Client: My target is a cupin type-2 domain-containing protein from Alphaproteobacteria, with this sequence: MKTFTYAAVSPPDHGTPAAAFGKHVIRMLAANTGGALGMLEAIVPPGEGPPLHVHEREDEFFRVLSGCFGFWCAGDYVELAEGGCIALPRGVPHRFRNIGETEGRLMAVVTPGGFEAFFPIIELCKPETPEQIASVAMAFGLTFLPNEDRKVA

My starting design is a 67-residue minibinder: DVLFDFFSKLSLSKLKKAREIVLLAPYNDIVKRFARFLKVMIRVRKREENGEDAEELIEEALRIMRR

Predicted structure:
């Protein structure tokens, strides 16, 4: 069955900023694609990235738009430079980190759409404690985990 | 309940805005459930602003997020 029948378009300057856990730009919401996908960009300072986490309902695709990123998934690790792509399955712990010395940028696609609304919700509601943040994340099917013990030296 | 406690302290305006945002992404069952939770929280806030009892709505909100 079709989820949408006409092109969903996000021109180069289009997007809704969301300042939550760094900078994000929401390019497409599930409403734009009948639930088929959500699309966002993450703008990531050097050395930064989310804690290890799991999405219950979404697979996540990344393309490195600029910079160099490390990706962890289920105990595996890969580094990708500009143009690199990775697909991360739902239900499996993952994280990424900007391993370069300049600001990096990722395009992220989630399928199905839904999780992309997490960032504007955090920006609007501004939960302050780790417990509050974790509870909002769980309302989006997102669970934070302890980071793997891996040295960066 | 940490989620309920946090959202119960938000203004009616913020609750409405939060639901509008979530309704742009309501195509999976988890996000749909959160949208329903926010709808009930809006009703709770409205009753409280009118000096009305909200106990049954509070119980409903807690049930929604328990699955």
């Amino acid at each position: 069955m079709k989820t949408f029948t006409y092109a969903a378009v996000s021109p180069p300057d289009h997007g809704t900023p969301a300042a939550a856990f760094g900078k994000h730009v929401i390019r497409m919401l599930a409403a734009n694609t009948g639930g088929a996908l959500g699309m966002l960009e993450a703008i990531v300072p050097p050395g930064e990235g989310p804690p290890l986490h799991v999405h219950e309902r979404e697979d996540e695709f990344f393309r490195v738009l600029s910079g160099c990123f490390g990706f962890w998934c289920a105990g595996d690790y890969v580094e990708l430079a500009e143009g690199g792509c990775i697909a991360l399955p739902r239900g499996v712990p993952h994280r990424f980190r900007n391993i370069g010395e300049t600001e990096g940028r990722l395009m992220a696609v989630v399928t199905p759409g839904g999780f992309e609304a997490f960032f504007p919700i955090i920006e609007l509601c501004k939960p302050e404690t780790p417990e509050q943040i974790a509870s909002v994340a769980m309302a989006f099917g997102l669970t934070f985990l302890p980071n793997e013990d891996r040295k960066v030296a | 309940d940490v989620l309920f406690d946090f959202f119960s302290k938000l203004s009616l305006s913020k609750l409405k805005k939060a639901r509008e945002i979530v309704l742009l992404a309501p195509y999976n069952d988890i996000v749909k459930r959160f949208a329903r939770f926010l709808k009930v929280m809006i009703r709770v806030r409205k009753r409280e602003e009118n000096g009305e009892d909200a106990e049954e709505l509070i119980e409903e909100a807690l049930r929604i997020m328990r699955r």

How does it sit?

Consultant: Its first helix lays Val2, Leu3, Phe6 and Phe7 against the target's Cys125 to Val136 stretch. Its second helix meets target Pro120, Ile121 and Leu124, and binder Leu24 makes a backbone hydrogen bond with target Ala31. A loop leads into the third helix, which faces target Arg57, Ala139 and Phe140. Every structure and binding effect here is computed, not measured.

Client: Estimate whether p.Phe34Leu improves, impairs or maintains binding.

Consultant: It likely impairs it. The binder's Phe34, in the third helix, rests on target Ala139 and Phe140, whereas leucine finds no steady partner. Nearby contacts rearrange, but I infer that they cannot replace the ring's reach and flat surface.

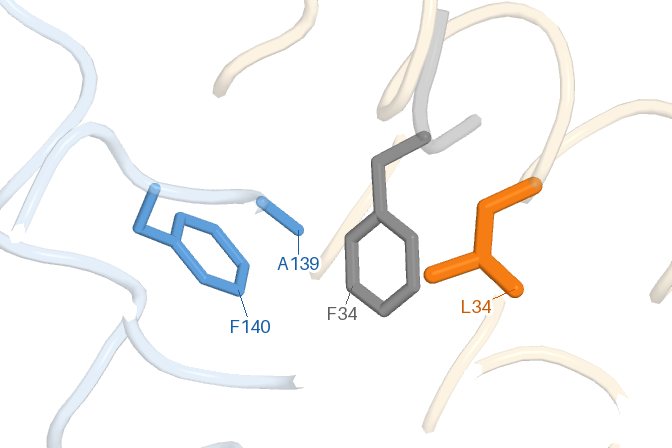
Close-up of p.Phe34Leu by target Ala139 and Phe140, with the old side chain gray, the new one orange and target residues blue. Dashes in these pictures mark polar contacts in a single prediction; the description keeps to bonds found in a majority of the models.

Client: Can you tell me whether p.Val2Ile improves or worsens binding?

Consultant: Neither; it looks neutral in the prediction. At this end of the first helix, both side chains touch target Glu131, Gln132 and Ser135, so the extra carbon seems to add little. I keep valine.

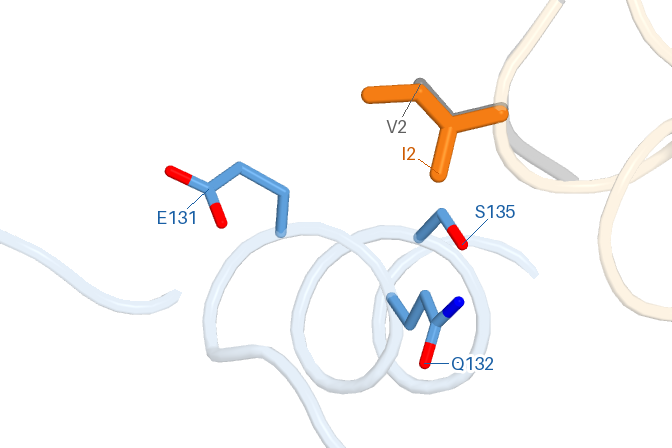
Close-up of p.Val2Ile with target Glu131, Gln132 and Ser135.

Client: Say whether p.Ile30Met raises binding.

Consultant: It doesn't; predicted binding is about flat. In the third helix, isoleucine touches target Glu56, Arg57, Phe140 and Gly141. Methionine keeps only Arg57 and Gly141, but binder Val31 picks up Phe140, which may compensate. Isoleucine stays.

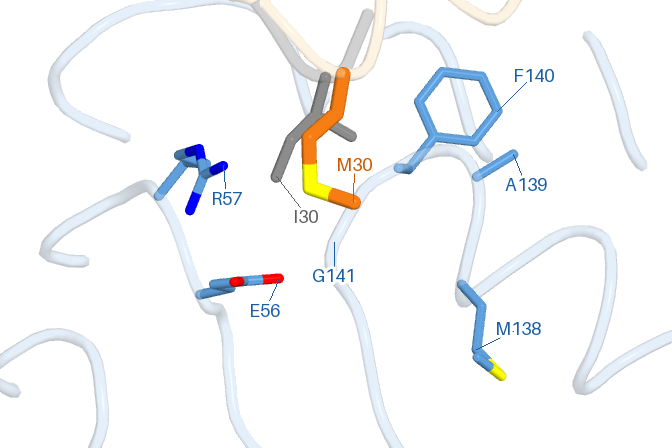
Close-up of p.Ile30Met with target Glu56, Arg57, Phe140 and Gly141.

Client: Is the interaction likely to be reinforced by p.Phe6Met?

Consultant: No, it is likely undermined, and badly. The first-helix ring lies against target Cys125, Lys126, Pro127 and Gln132. Methionine trades Lys126 for Val136, while binder Phe7, Tyr27 and Val31 each lose a contact. A flexible chain probably seats the helix less firmly than a rigid ring.

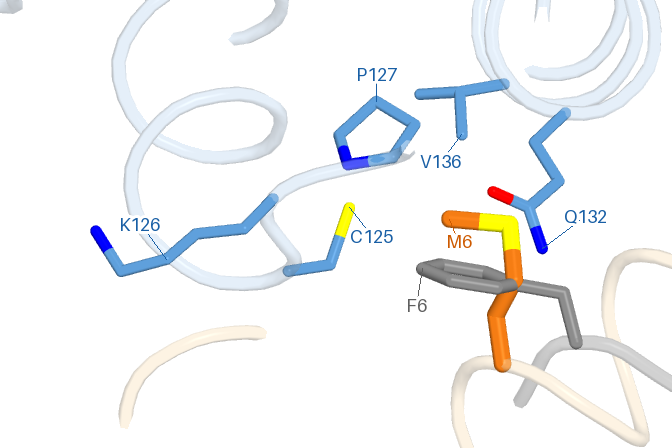
Close-up of p.Phe6Met with target Cys125, Lys126, Pro127, Gln132 and Val136.

Client: Tell me if p.Phe34Gln compromises binding.

Consultant: Yes, predicted binding is severely compromised. The variant has no reliable placement on the target, so I can't describe new contacts. Presumably a polar amide is a poor replacement for the ring against target Ala139 and Phe140.

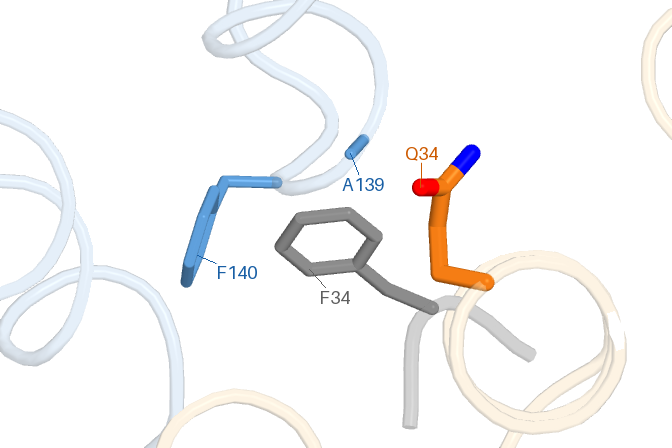
Close-up of p.Phe34Gln with target Ala139 and Phe140.

Client: What is the net effect of altering the running best to give the p.Val2Ser variant?

Consultant: A net loss in predicted binding. Serine keeps target Glu131 but lets go of Gln132 and Ser135, and a new contact between binder Leu3 and target Ala139 doesn't make up for it. Since isoleucine is tolerated, some nonpolar bulk seems useful here.

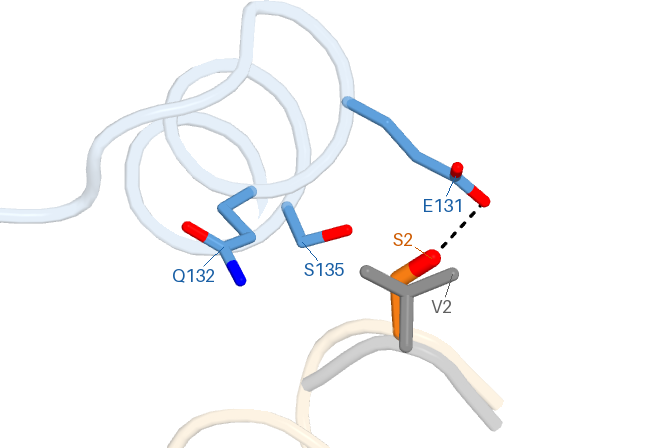
Close-up of p.Val2Ser with target Glu131, Gln132 and Ser135.

Client: Estimate how p.Phe6Tyr affects binding.

Consultant: It likely impairs it greatly. Tyrosine still touches target Cys125, Pro127 and Gln132 and adds a hydrogen bond to the Cys125 backbone but, like methionine, loses Lys126. The hydroxyl may displace the ring or be costly to strip of water. A new hydrogen bond is not automatically a gain.

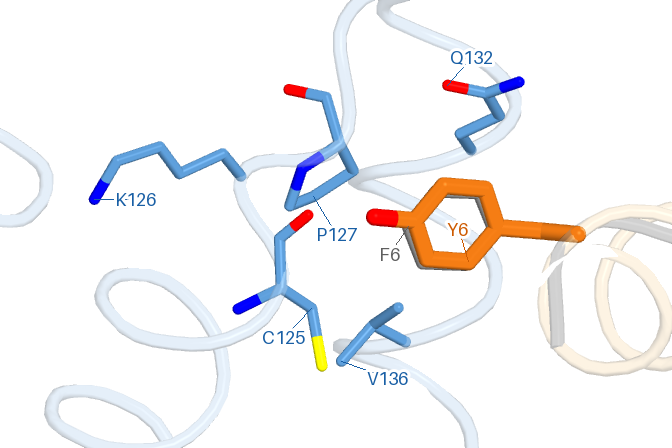
Close-up of p.Phe6Tyr with target Cys125, Lys126, Pro127 and Gln132.

Client: Does p.Arg67Glu improve or worsen binding?

Consultant: Neither; it is predicted to be about neutral. The binder's terminal arginine sits near target Arg57, positive beside positive. Glutamate removes that pairing but forms no lasting contact, perhaps because a chain end moves freely. I don't carry it forward.

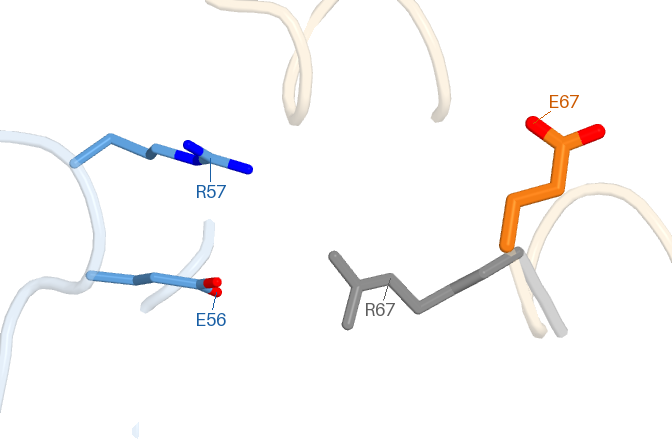
Close-up of p.Arg67Glu with target Glu56 and Arg57.

Client: Say whether p.Ala25Val raises binding.

Consultant: It does, by a large predicted margin. In the loop after the second helix, alanine reaches only target Gly114. Valine keeps that and adds target Leu29, Ala30, Glu116 and Ala117, apparently filling a hollow with its branched side chain. Binder Asn28 loses its hydrogen bond to target Glu58, and binder Val31 leaves target Gly114, yet this becomes the running best.

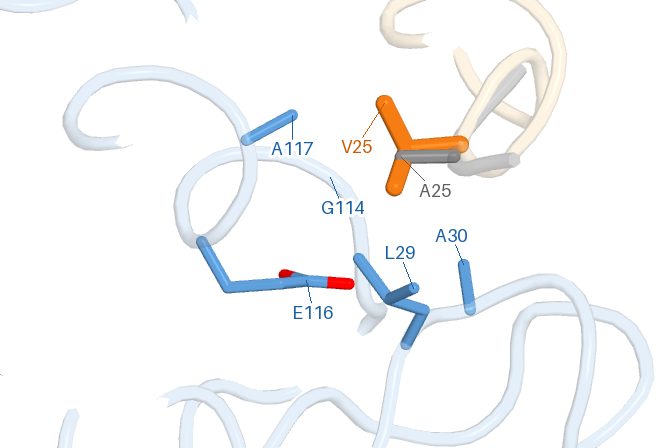
Close-up of p.Ala25Val with target Leu29, Ala30, Gly114, Glu116 and Ala117.

Client: With that in place, is the interaction likely to be reinforced by p.Phe34Asp?

Consultant: No, it is likely undermined heavily. Aspartate holds neither target Ala139 nor Phe140, and the binder shifts, changing contacts as far away as its first helix. A short, charged side chain probably cannot cover this nonpolar patch.

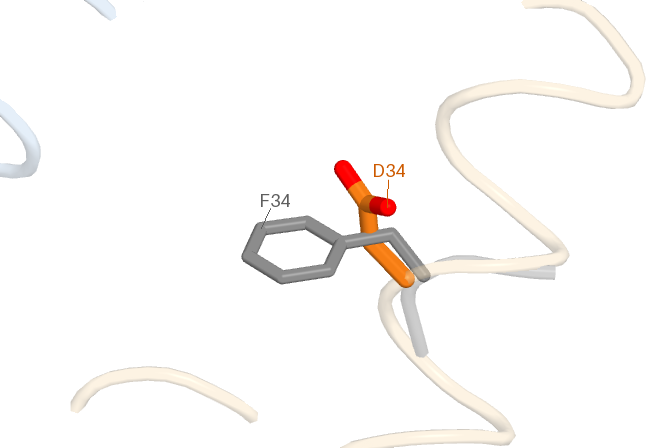
Close-up of p.Phe34Asp, with the earlier binder laid onto the variant's pose and no target residues drawn.

Client: Tell me if p.Tyr27Ala compromises binding.

Consultant: Yes, the prediction is weaker binding. The loop tyrosine covers target Ala30, Gly34 and Gly35, while alanine merely grazes target Gly113. Glycines leave the backbone exposed, which plausibly suits a broad ring lying across it.

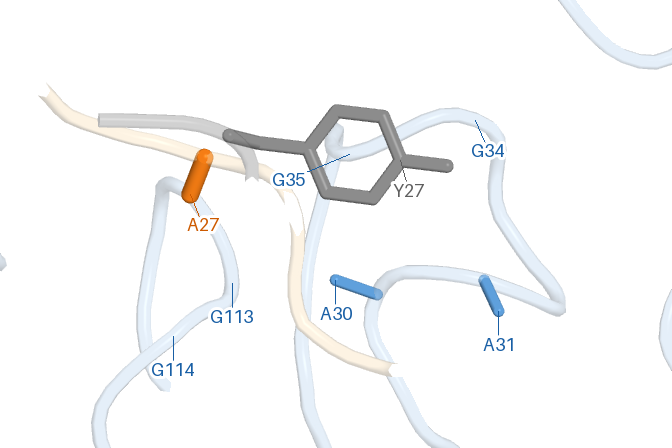
Close-up of p.Tyr27Ala with target Ala30, Gly34, Gly35 and Gly113.

Client: What is the net effect of p.Ile21Phe?

Consultant: A net loss in modelled binding. Phenylalanine keeps this second-helix position's contacts with target Pro120 and Ile121 and adds Leu124. The contacts alone don't explain the loss; the ring may simply fit less comfortably.

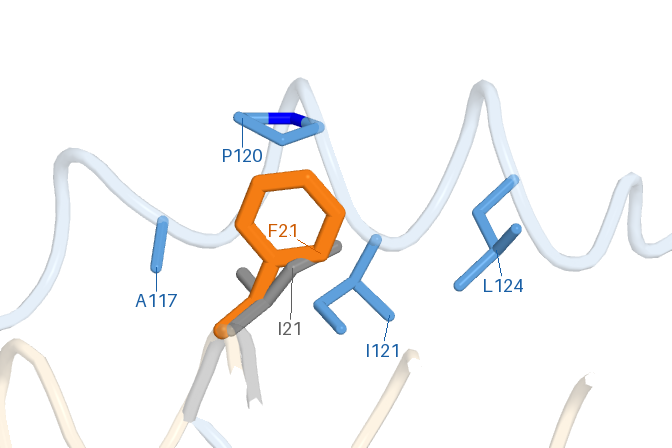
Close-up of p.Ile21Phe with target Pro120, Ile121 and Leu124.

Client: Estimate whether p.Phe34Arg improves, impairs or maintains binding.

Consultant: It likely impairs it severely, and no trustworthy pose emerges. Arginine is long, but it brings a charge to where the ring meets target Ala139 and Phe140. With leucine, glutamine and aspartate also falling short, the site seems to need both size and nonpolar character.

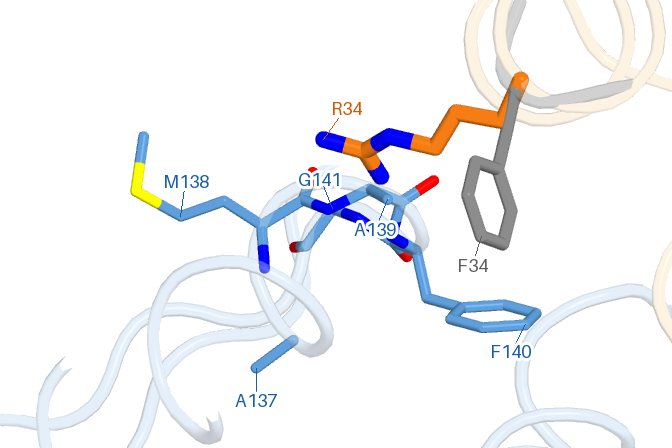
Close-up of p.Phe34Arg, laid onto the earlier design's pose, with target Ala139 and Phe140.

Client: Can you tell me whether p.Phe6Arg improves or worsens binding?

Consultant: It is predicted to worsen it greatly. In the running best, the ring nestles among target Cys125, Lys126, Pro127, Gln132 and Val136; with arginine, the binder's position is uncertain. Charge probably suits this spot poorly, and the methionine and tyrosine variants suggest that exact shape matters too.

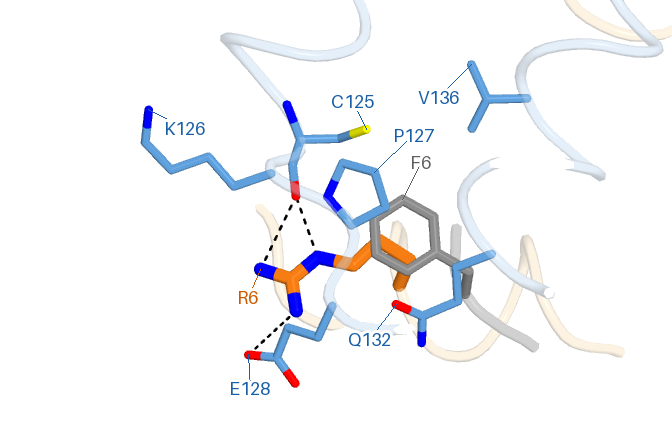
Close-up of p.Phe6Arg with target Cys125, Lys126, Pro127, Gln132 and Val136.

Client: Say whether p.Val22Phe raises binding.

Consultant: It doesn't; it lowers predicted binding sharply. This second-helix valine touches target Ile121, and phenylalanine also reaches target Phe140. However, binder Leu10, Val25 and Ile30 lose target Cys125, Glu116 and Glu56, respectively. I suspect the ring props the surfaces apart.

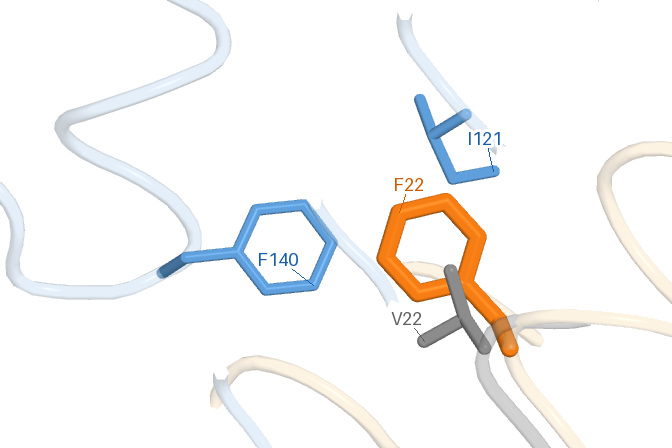
Close-up of p.Val22Phe with target Ile121 and Phe140.

Client: Is the interaction likely to be reinforced by p.Asn28Thr?

Consultant: Yes, likely reinforced, and it joins p.Ala25Val in the running best. Both asparagine and threonine lean on target Arg57, so the contacts don't account for the gain. Sitting just before the third helix, threonine may steady the loop or cap that helix.

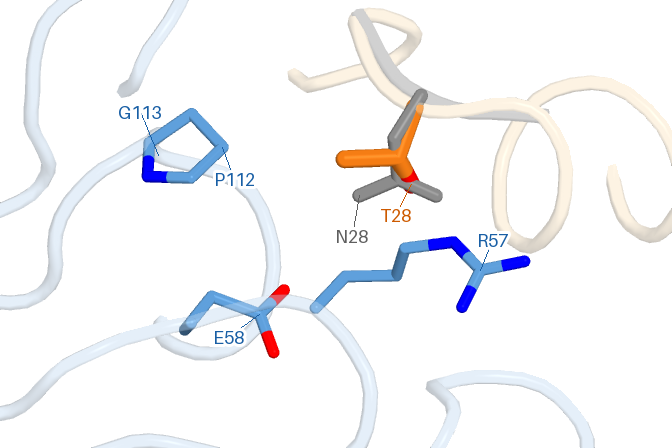
Close-up of p.Asn28Thr with target Arg57, Glu58, Pro112 and Gly113.

Client: Tell me if p.Asp29Pro compromises binding.

Consultant: Yes, a large loss is expected. At the start of the third helix, aspartate forms a salt bridge with target Arg57. Proline only brushes that arginine, and binder Thr28 loses it as well, though binder Ile30 gains target Ala139. The missing charge is a likely cause, but proline's rigid backbone could contribute.

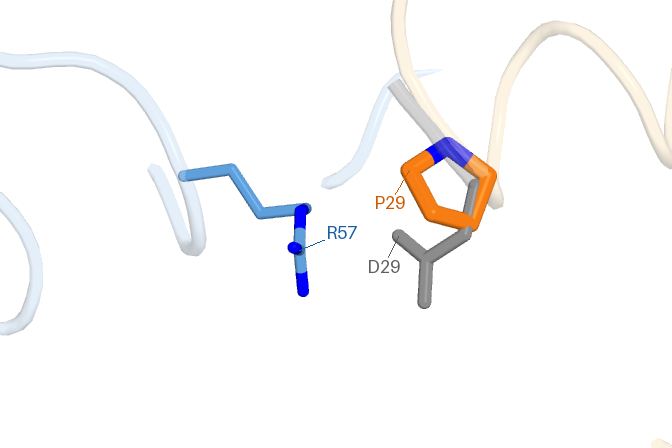
Close-up of p.Asp29Pro with target Arg57.

Client: Which design is best overall?

Consultant: The one carrying p.Ala25Val/p.Asn28Thr, which has a confidently modelled interface and far better predicted binding than the start. Its sequence is: DVLFDFFSKLSLSKLKKAREIVLLVPYTDIVKRFARFLKVMIRVRKREENGEDAEELIEEALRIMRR

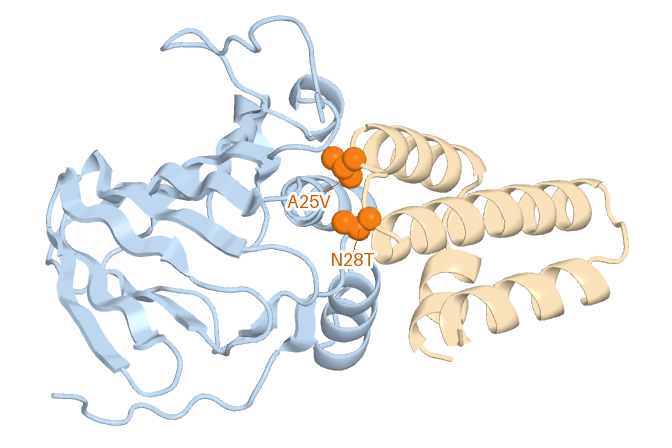
The final complex, with the target pale blue, the binder pale orange, and the side chains from p.Ala25Val/p.Asn28Thr as orange spheres.

Client: So what does this target want from a binder?

Consultant: The predictions favor phenylalanine at binder position 6, by target Cys125 and Pro127, and at position 34, against target Ala139 and Phe140. Every replacement tried at either does worse, even the closely related tyrosine at 6.

In and just after the binder's central loop, they favor valine at 25 to fill the space between target Leu29 and Ala117, tyrosine at 27 over target Gly34 and Gly35, threonine at 28, and aspartate at 29 to pair with target Arg57. There is more latitude at binder position 2, which takes valine or isoleucine, at 30, which takes isoleucine or methionine, and at 67, which takes either charge.

They argue against polar or charged replacements for the two phenylalanines, shrinking binder position 2 or 27, and proline at 29. They also favor keeping binder Ile21 and Val22 compact: phenylalanine at either touches more of the target, yet predicted binding falls.